The target is an IS891/IS1136/IS1341 transposase from Oscillatoriophycideae, possibly a single domain of it, with the sequence: MLAKSFGCARWFYNYALNLTSETYKQTGKGLSRNEIIKLLPSLKKEYEWLSEVPSQVLQQAALNLSSAFLNFFEGRAKYPNFKKKALRYPLC

The starting binder is an antibody Fv: VH: QITLKESGPTLVKPTQTLTLTCTFSGFSLNSYGIEISWIRQPPGKALEWLASIMRNVPGSNNPSLKSRLTVTKDTSKNQVVLTMTNMDPVDTATYYCARTDDEYPPLSGMDVWGQGTLVTVSS VL: DIQMTQSPSSLSTSVGDRVTITCRASQGISKYLAWYQQKPGKAPKLLIYAASKLQSGVASRFSGSGSGTDFTFTISSLQPEDVATYFCQQSYGLLPTFGQGTKLEIK

Co-folded model of the target and the binder:
């Protein structure tokens, strides 16, 4: 469960980061916090294995990504990077 | 001025499908962070969130009602449509649409509401 | 689902009194909490967002505080026009949920 949760959270974070980046290229603004978190219902239908992880874990990934964008737009950090697998948590 | 208004039938028979339209003005659903929600309130009871929709997100539904609800949008008409199937007398309530503006930093509430429409489900 | 437990369910007090209403969330919701006022036959009106921030155009006698699970809404000096039902609402996750409400009346 724990390793699967980290892998699924990482997957969702990276999915949302990619979608936000593409939306930014097309419109000049990325996705808002609510837009990111509200991706989850349709993603769980398409990728049923996401439903095996507590919803709070995936929602926290959305909040983490939203914070990363806030820090970037406020000049406190560089543009968010895709998250990479840790050796101990290769699944999902 | 930002406004929202609900329209649709006020009386529906059991088993029928309810279709409500939220018509809004003074903002665009295609704007960053704008969310339109549907909320209902049975007489004398608590508010219950039903569904919402945003520019880049398919409609999101309350899990307890998931198979009964569909939310769609027509951004060219400034409209959001709620469809609720298999109506029952317990679904009698005032139905509202409301706006959330989820900007950075994103901690807003539902800042503008429609006046609401009472929908009675009765034979 | 995140349950919002609101207390008290009703309250009767005098004009000029300090009013305190509380909400407790069944899990941590950070500051993702709003307070609404609803008068009979009317839509809710947003008073407080982000647990403590006053919505534009709302009287300064209304305030909110709290973070995590425990939240407080205060009217510093009750006015006659404040007779209404008050609700909290969390927006932390996918499913916004509301408190059952507190009916405020004047003695």
């Amino acid at each position: 469960m724990l390793a699967k949760s980290f892998g699924c959270a990482r997957w969702f974070y990276n999915y949302a980061l990619n979608l936000t980046s593409e939306t930014y290229k097309q419109t000049g603004k990325g996705l808002s916090r609510n837009e990111i978190i509200k991706l989850l219902p349709s993603l769980k239908k398409e990728y049923e294995w996401l439903s095996e992880v507590p919803s709070q874990v995936l929602q926290q990934a959305a909040l983490n990504l939203s914070s990363a964008f806030l820090n970037f737009f406020e000049g406190r950090a560089k543009y968010p990077n895709f998250k990479k697998k840790a050796l101990r948590y290769p699944l999902c | 001025q930002i406004t929202l208004k609900e329209s649709g039938p006020t009386l529906v028979k059991p088993t029928q499908t309810l279709t409500l339209t939220c018509t809004f003005s003074g903002f665009s659903l295609n704007s960053y962070g704008i969310e339109i929600s549907w909320i209902r309130q049975p007489p004398g009871k608590a508010l219950e969130w039903l569904a919402s929709i945003m520019r880049n997100v398919p409609g999101s539904n309350n899990p307890s009602l998931k198979s009964r609800l569909t939310v769609t949008k027509d951004t060219s008409k400034n409209q959001v449509v709620l469809t609720m199937t298999n109506m029952d007398p317990v679904d009698t309530a005032t139905y509202y649409c409301a706006r959330t503006d989820d900007e950075y930093p994103p901690l807003s509430g539902m800042d503008v509401w429609g006046q609401g429409t009472l929908v009675t489900v009765s034979s | 689902d995140i349950q919002m437990t609101q207390s008290p369910s009703s309250l009767s007090t005098s004009v000029g009194d300090r009013v305190t209403i509380t909400c407790r969330a069944s899990q941590g919701i950070s500051k993702y909490l709003a307070w609404y006022q609803q008068k009979p036959g009317k839509a809710p009106k947003l008073l407080i967002y982000a647990a403590s921030k006053l919505q534009s155009g709302v009287a300064s006698r209304f305030s909110g505080s709290g973070s995590g699970t425990d939240f407080t809404f205060t009217i510093s000096s009750l006015q006659p026009e404040d007779v209404a039902t008050y609700f909290c609402q969390q927006s932390y996750g996918l499913l916004p949920t509301f408190g059952q409400g507190t009916k405020l009346e004047i003695k």

The site comprises a target loop, Lys29 to Ser32, the following helix bearing Arg33, Asn34, Glu35, Ile37, Lys38 and Pro41, and a second helical stretch from Gln56 to Leu70. The heavy chain mainly covers the loop and the first helix, while the light chain spans both helices. Numbering is sequential along each chain and follows no antibody scheme. All structures and binding outcomes are computed and have no experimental support. Each step is compared with the parent sequence, the best design up to that point.

## Step 1: heavy-chain Y32L + D102S

Heavy-chain Tyr32, in CDR-H1, lies along target Lys29 to Ser32, while Asp102, in CDR-H3, hydrogen-bonds to target Ser32 and the backbone of Arg33 and Asn34. Binding with Y32L + D102S is predicted to worsen. No reliable pose emerges, and the effects of the two mutations cannot be separated.

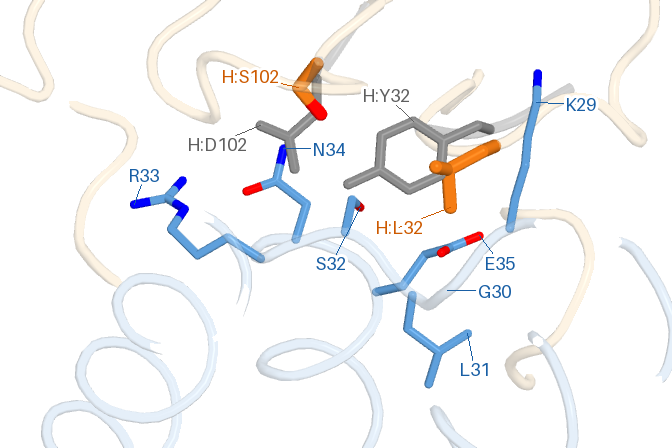
Heavy-chain Y32L + D102S beside target Lys29 to Glu35, with old side chains gray, new ones orange and target residues blue. Each close-up shows one of several predicted models, with close polar atoms joined by dashes; the description keeps to bonds found in a majority of the models.

## Step 2: heavy-chain G33N + light-chain Y92Q

Heavy-chain Gly33, in CDR-H1, grazes target Ser32 and Glu35. Light-chain Tyr92, in CDR-L3, hydrogen-bonds to target Arg33 and Gln60 and rests on Leu63. Predicted affinity goes down with G33N + Y92Q. The complex is too uncertain to show which mutation is responsible.

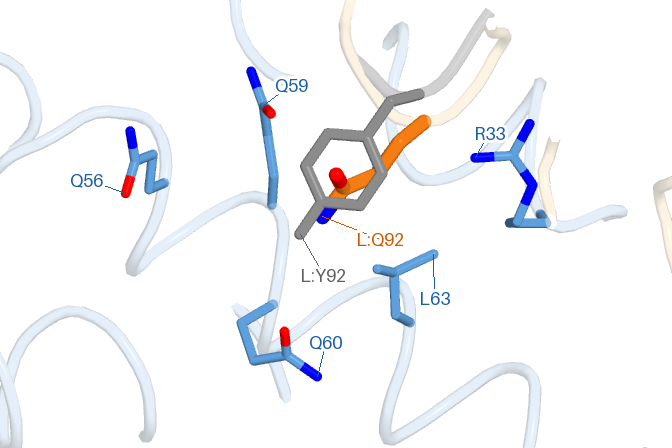
Light-chain Y92Q with target Arg33, Gln56, Gln59, Gln60 and Leu63.

## Step 3: heavy-chain D102H

Histidine replaces the aspartate that engages target Ser32, Arg33 and Asn34. The D102H variant, modelled with the target, is seemingly a weaker binder. It has no dependable pose, but a bulky, largely neutral ring plausibly suits the backbone amides at the start of a helix less well than a carboxylate does.

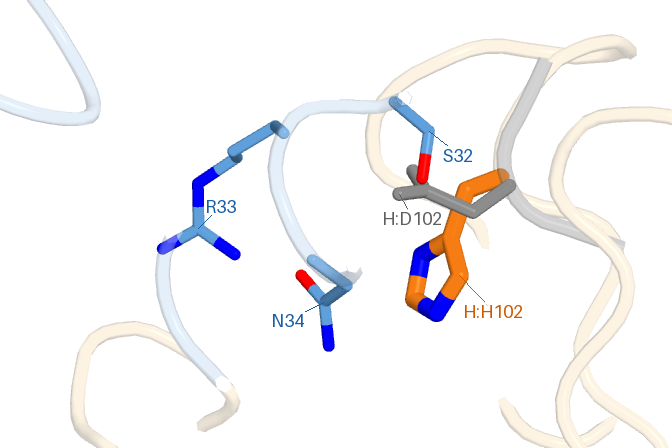
Heavy-chain D102H with target Ser32, Arg33 and Asn34.

## Step 4: heavy-chain D102E

The same aspartate, facing target Ser32 to Asn34, is lengthened by one methylene. By prediction, D102E is probably a better binder, and it becomes the parent sequence. Glu102 keeps the hydrogen bonds to target Ser32 and the Asn34 backbone, although heavy-chain Asn56 and Tyr104 lose contact with target Leu31 and Leu70, respectively. The extra reach may seat the charge more comfortably at the helix's partially positive amino end.

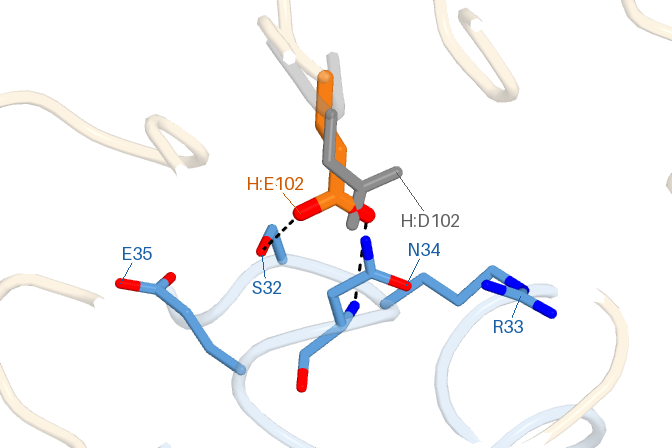
Heavy-chain D102E with target Ser32 to Glu35.

## Step 5: heavy-chain P58N + P105S

Pro58, in CDR-H2, only brushes target Ser42, and Pro105, in CDR-H3, has no lasting target contact. With P58N + P105S, predicted binding improves, and both mutations are carried forward. Neither new residue holds the target steadily, but heavy-chain Met54 gains packing against target Lys38, as does heavy-chain Pro106 against target Arg33. Removing a proline may let a loop settle differently, though neither mutation can be credited alone.

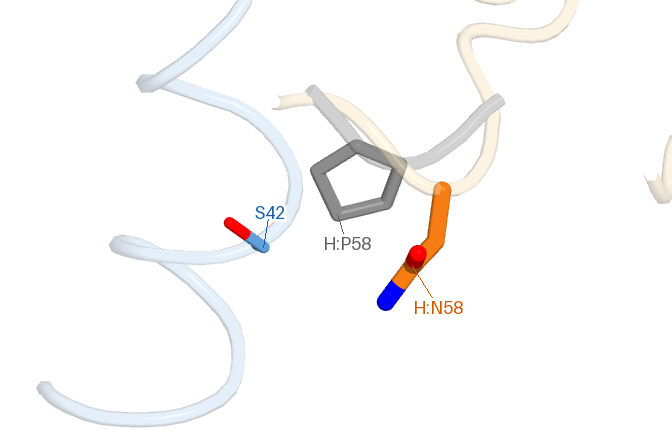
Heavy-chain P58N with target Ser42.

## Step 6: heavy-chain R55Y

Arg55, in CDR-H2, forms a salt bridge with target Glu35 and a hydrogen bond to the Gly30 backbone. Binding with R55Y is predicted to worsen sharply. Tyr55 scarcely reaches target Glu35, and heavy-chain Tyr32 loses part of its hold on the loop. New contacts from heavy-chain Asn56 and Val57 do not compensate, suggesting that the positive charge matters here.

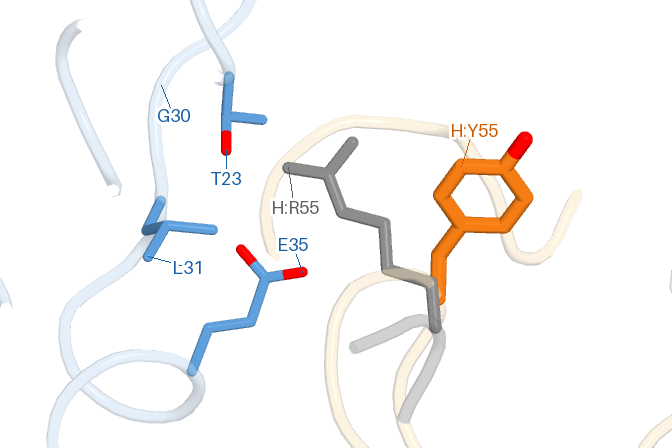
Heavy-chain R55Y with target Thr23, Gly30, Leu31 and Glu35.

## Step 7: heavy-chain E102D

In the current parent sequence, Glu102 hydrogen-bonds to target Ser32 and the backbone of both Arg33 and Asn34. Computed affinity drops steeply on the return to aspartate. No trustworthy pose is obtained. Since the charge is unchanged, side-chain length is the likely difference, in agreement with step 4.

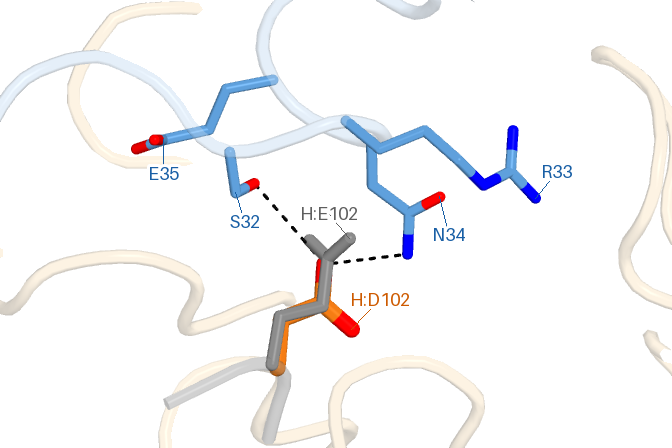
Heavy-chain E102D with target Ser32 to Glu35.

## Step 8: light-chain Y32V

Light-chain Tyr32, in CDR-L1, lies against target Arg33. The modelled Y32V variant appears to be a stronger binder and becomes the parent sequence. Val32 only skims target Arg33 and Leu63. Elsewhere, heavy-chain Asn56 and Glu102 gain hydrogen bonds to target Glu35 and Asn34, respectively, and heavy-chain Ser60 meets target Lys38, while some other hydrogen bonds disappear. The benefit may be indirect, with the smaller residue letting the heavy chain fit better.

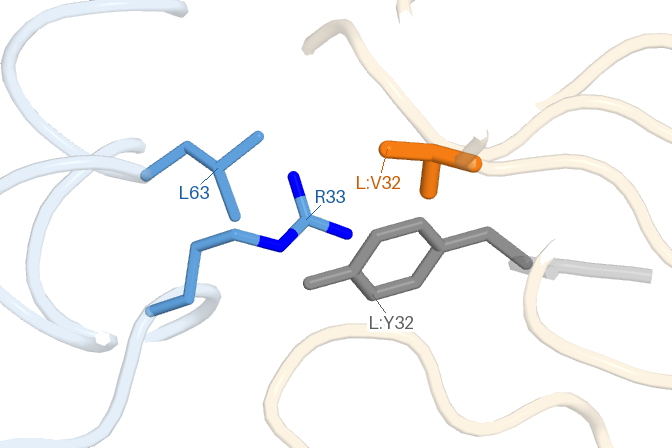
Light-chain Y32V with target Arg33 and Leu63.

## Step 9: heavy-chain E103R + light-chain Y92L

Heavy-chain Glu103, in CDR-H3, has marginal contact with target Leu70. Light-chain Tyr92 now packs against target Gln56 and Gln59 and hydrogen-bonds to Arg33, Gln60 and the Gln56 backbone. The prediction marks E103R + Y92L as probably a worse binder. Arg103 remains peripheral, while Leu92 keeps its backbone bond to target Arg33 and its contact with Gln59 but loses Gln56 and Gln60. Loss of the tyrosine's polar contacts is a plausible cause, although it is not isolated.

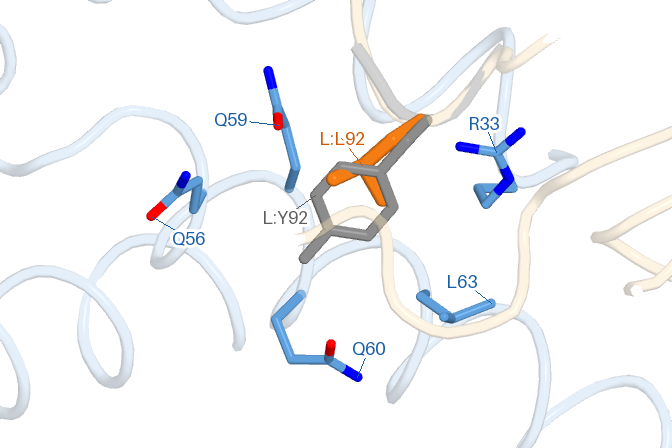
Light-chain Y92L with target Arg33, Gln56, Gln59, Gln60 and Leu63.

## Step 10: light-chain S30D

Ser30, in CDR-L1, sits at the limit of contact with target Gln60 and Leu63. In the case of S30D, predicted binding improves, and the mutation is kept. Asp30 hydrogen-bonds to target Gln60 and packs against Leu63. Its somewhat longer side chain probably closes the gap and offers the glutamine amide a good acceptor.

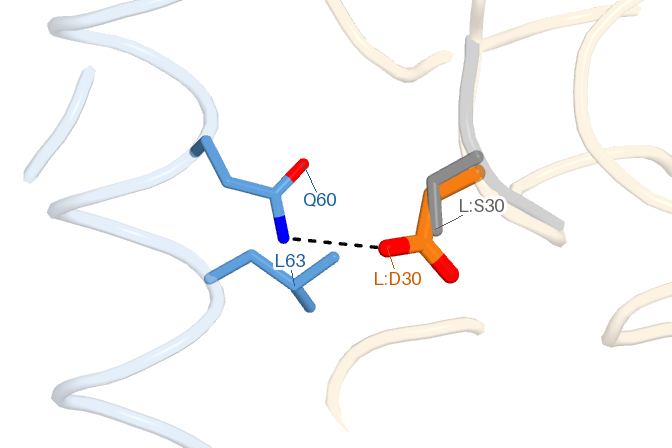
Light-chain S30D with target Gln60 and Leu63.

## Step 11: heavy-chain E102G

Glycine removes the side chain that hydrogen-bonds to target Ser32, Arg33 and Asn34. Binding with E102G is predicted to worsen greatly. Gly102 makes no persistent contact, and a new salt bridge from heavy-chain Glu103 to target Lys29 apparently cannot replace the network at the start of the helix.

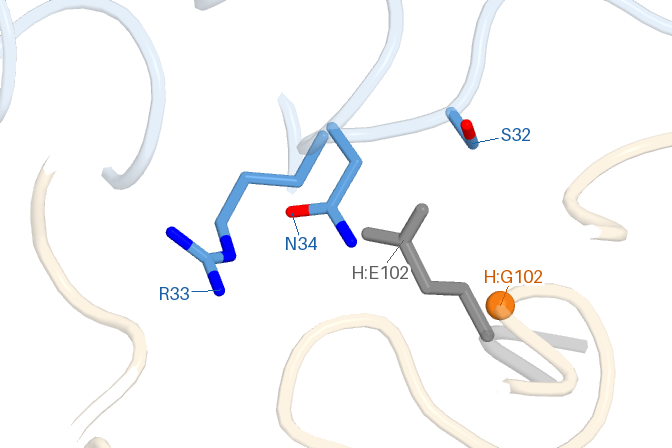
Heavy-chain E102G with target Ser32, Arg33 and Asn34.

## Step 12: heavy-chain N56F

Asn56, in CDR-H2, hydrogen-bonds to target Glu35. Predicted affinity stays about level with N56F, and the parent sequence is retained. Phe56 leans on target Leu31 instead, while heavy-chain Val57 and Glu103 pick up target Glu35 and Lys29, respectively. These gains seem to offset the lost hydrogen bond.

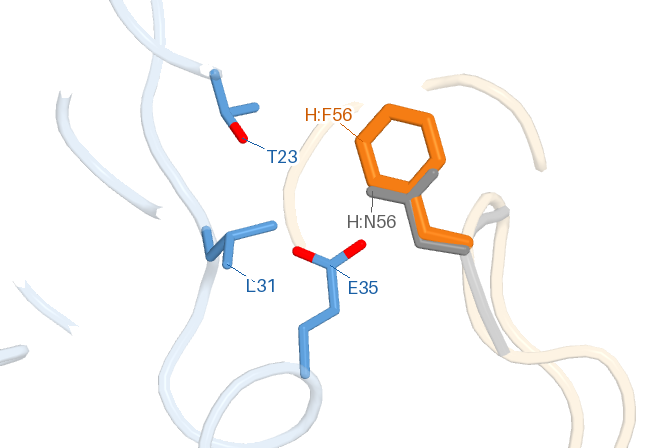
Heavy-chain N56F with target Thr23, Leu31 and Glu35.

## Step 13: heavy-chain E102S

Serine replaces the glutamate bonded to target Ser32, Arg33 and Asn34. Modelled in the complex, the E102S variant is seemingly a much weaker binder. Ser102 hardly meets target Ser32 and Asn34, and heavy-chain Pro106 loses its backbone bond to target Arg33. A hydroxyl can form hydrogen bonds, but serine presumably lacks the reach and charge needed here.

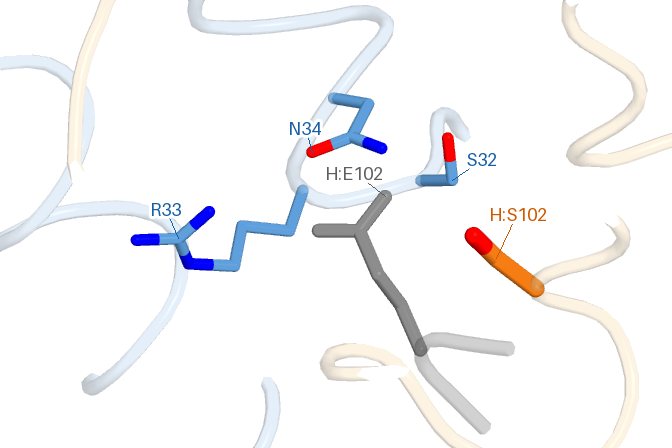
Heavy-chain E102S with target Ser32, Arg33 and Asn34.

## Step 14: heavy-chain Y32Q

Heavy-chain Tyr32 covers the target loop from Lys29 to Ser32. By computation, Y32Q is probably a far worse binder. Gln32 touches target Lys29 and hydrogen-bonds to the Gly30 backbone but leaves Leu31 and Ser32, and heavy-chain Glu102 loses its bond to the target Arg33 backbone. The broad ring likely provides a surface that a narrow, flexible amide cannot.

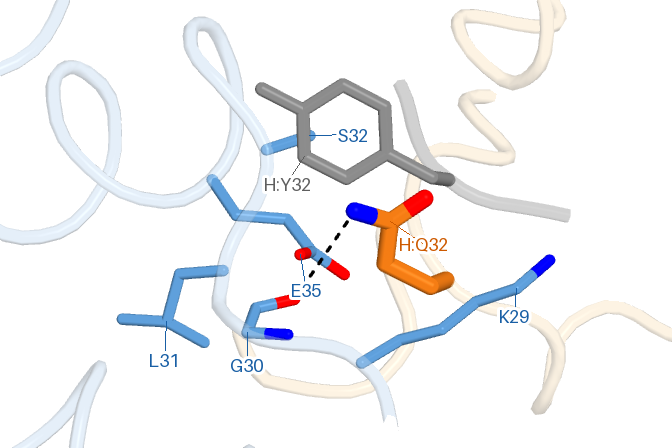
Heavy-chain Y32Q with target Lys29 to Ser32 and Glu35.

## Step 15: light-chain S91P

Ser91, in CDR-L3, hydrogen-bonds through its backbone to target Arg33. With S91P, predicted binding suffers. Pro91 keeps that bond, so the local contact does not explain the result. Heavy-chain Met54, Asn56 and Glu102 each lose an interaction while others form, which may reflect a rearrangement caused by the rigid proline.

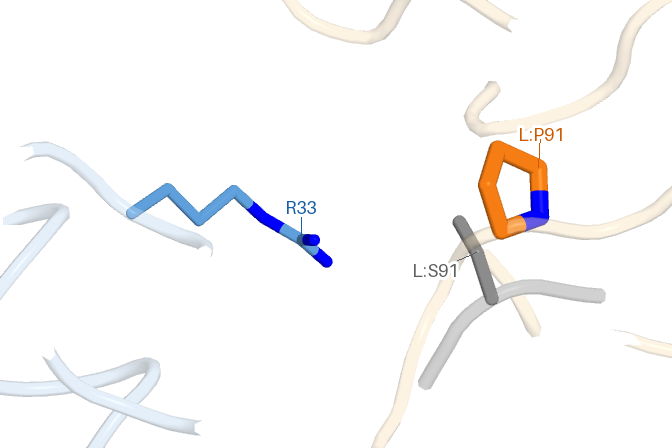
Light-chain S91P with target Arg33.

## Step 16: light-chain L94D

Leu94, in CDR-L3, nestles against target Ile37, Lys38 and Pro41. Binding with L94D is expected to worsen. Asp94 makes only glancing contact with these residues and target Gln59, and heavy-chain Met54 loses its packing against target Lys38. Despite the lysine's charge, this patch appears to favor a nonpolar partner.

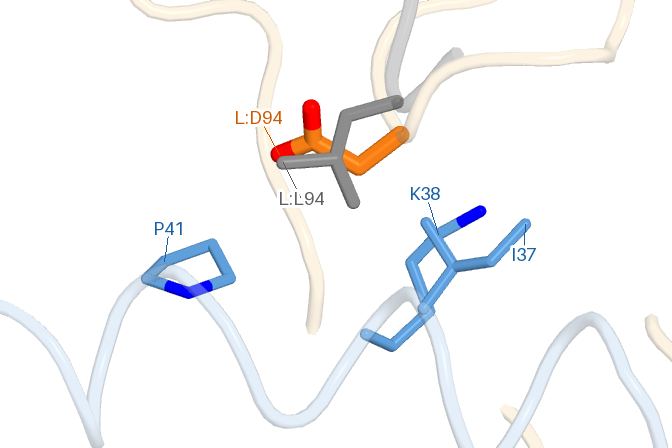
Light-chain L94D with target Ile37, Lys38 and Pro41.

## Step 17: heavy-chain R55M

Methionine, long but uncharged, replaces the arginine that links target Glu35 and the Gly30 backbone. Predicted affinity falls markedly with R55M. Met55 makes little contact with target Glu35, and the pose shifts. Together with step 6, this suggests that bulk cannot substitute for arginine's charge and hydrogen-bond donors.

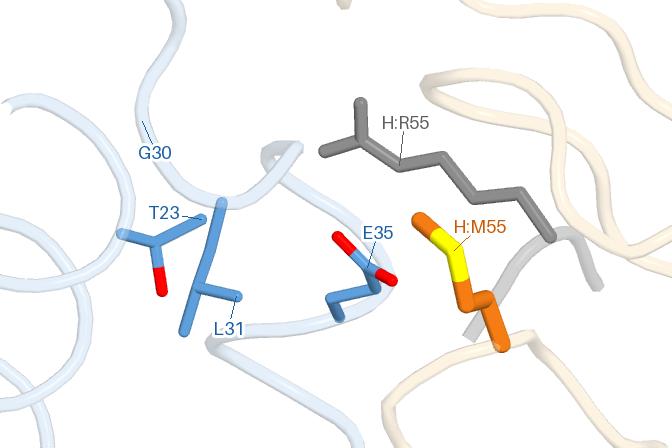
Heavy-chain R55M with target Thr23, Gly30, Leu31 and Glu35.

## The resulting design

The best design overall carries heavy-chain P58N + D102E + P105S and light-chain S30D + Y32V. It is predicted to bind far better than the start, with a confidently modelled interface. Its sequence is: VH: QITLKESGPTLVKPTQTLTLTCTFSGFSLNSYGIEISWIRQPPGKALEWLASIMRNVNGSNNPSLKSRLTVTKDTSKNQVVLTMTNMDPVDTATYYCARTDEEYSPLSGMDVWGQGTLVTVSS VL: DIQMTQSPSSLSTSVGDRVTITCRASQGIDKVLAWYQQKPGKAPKLLIYAASKLQSGVASRFSGSGSGTDFTFTISSLQPEDVATYFCQQSYGLLPTFGQGTKLEIK

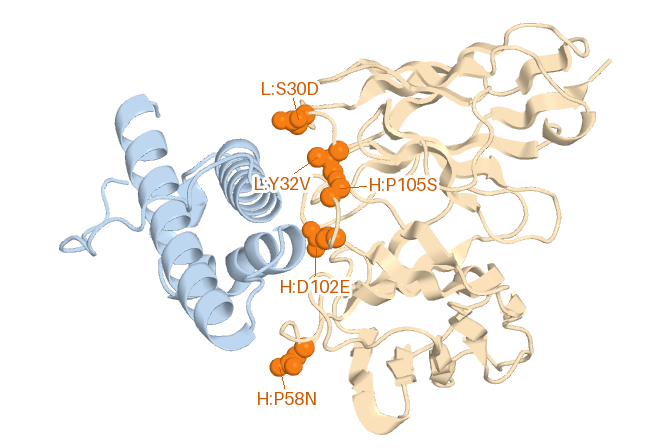
The final complex, with the target pale blue, the binder pale orange and side chains that differ from the start as orange spheres.

The predictions favor a binder anchored where the target loop enters the first helix. Three heavy-chain positions carry this interface: glutamate at 102 for target Ser32 to Asn34, arginine at 55 for target Glu35 and Gly30, and tyrosine at 32 across the loop. Heavy-chain position 56 is more permissive, accepting asparagine or phenylalanine.

On the light chain, the models favor a nonpolar leucine at 94 against target Ile37, Lys38 and Pro41, an acceptor such as aspartate at 30 for target Gln60, and valine over tyrosine at 32. Light-chain Tyr92 also seems worth keeping, although it is only replaced alongside other mutations. The predictions disfavor shortening or neutralizing heavy-chain Glu102, removing the charge of heavy-chain Arg55 or the ring of heavy-chain Tyr32, and placing proline at light-chain 91 or aspartate at light-chain 94.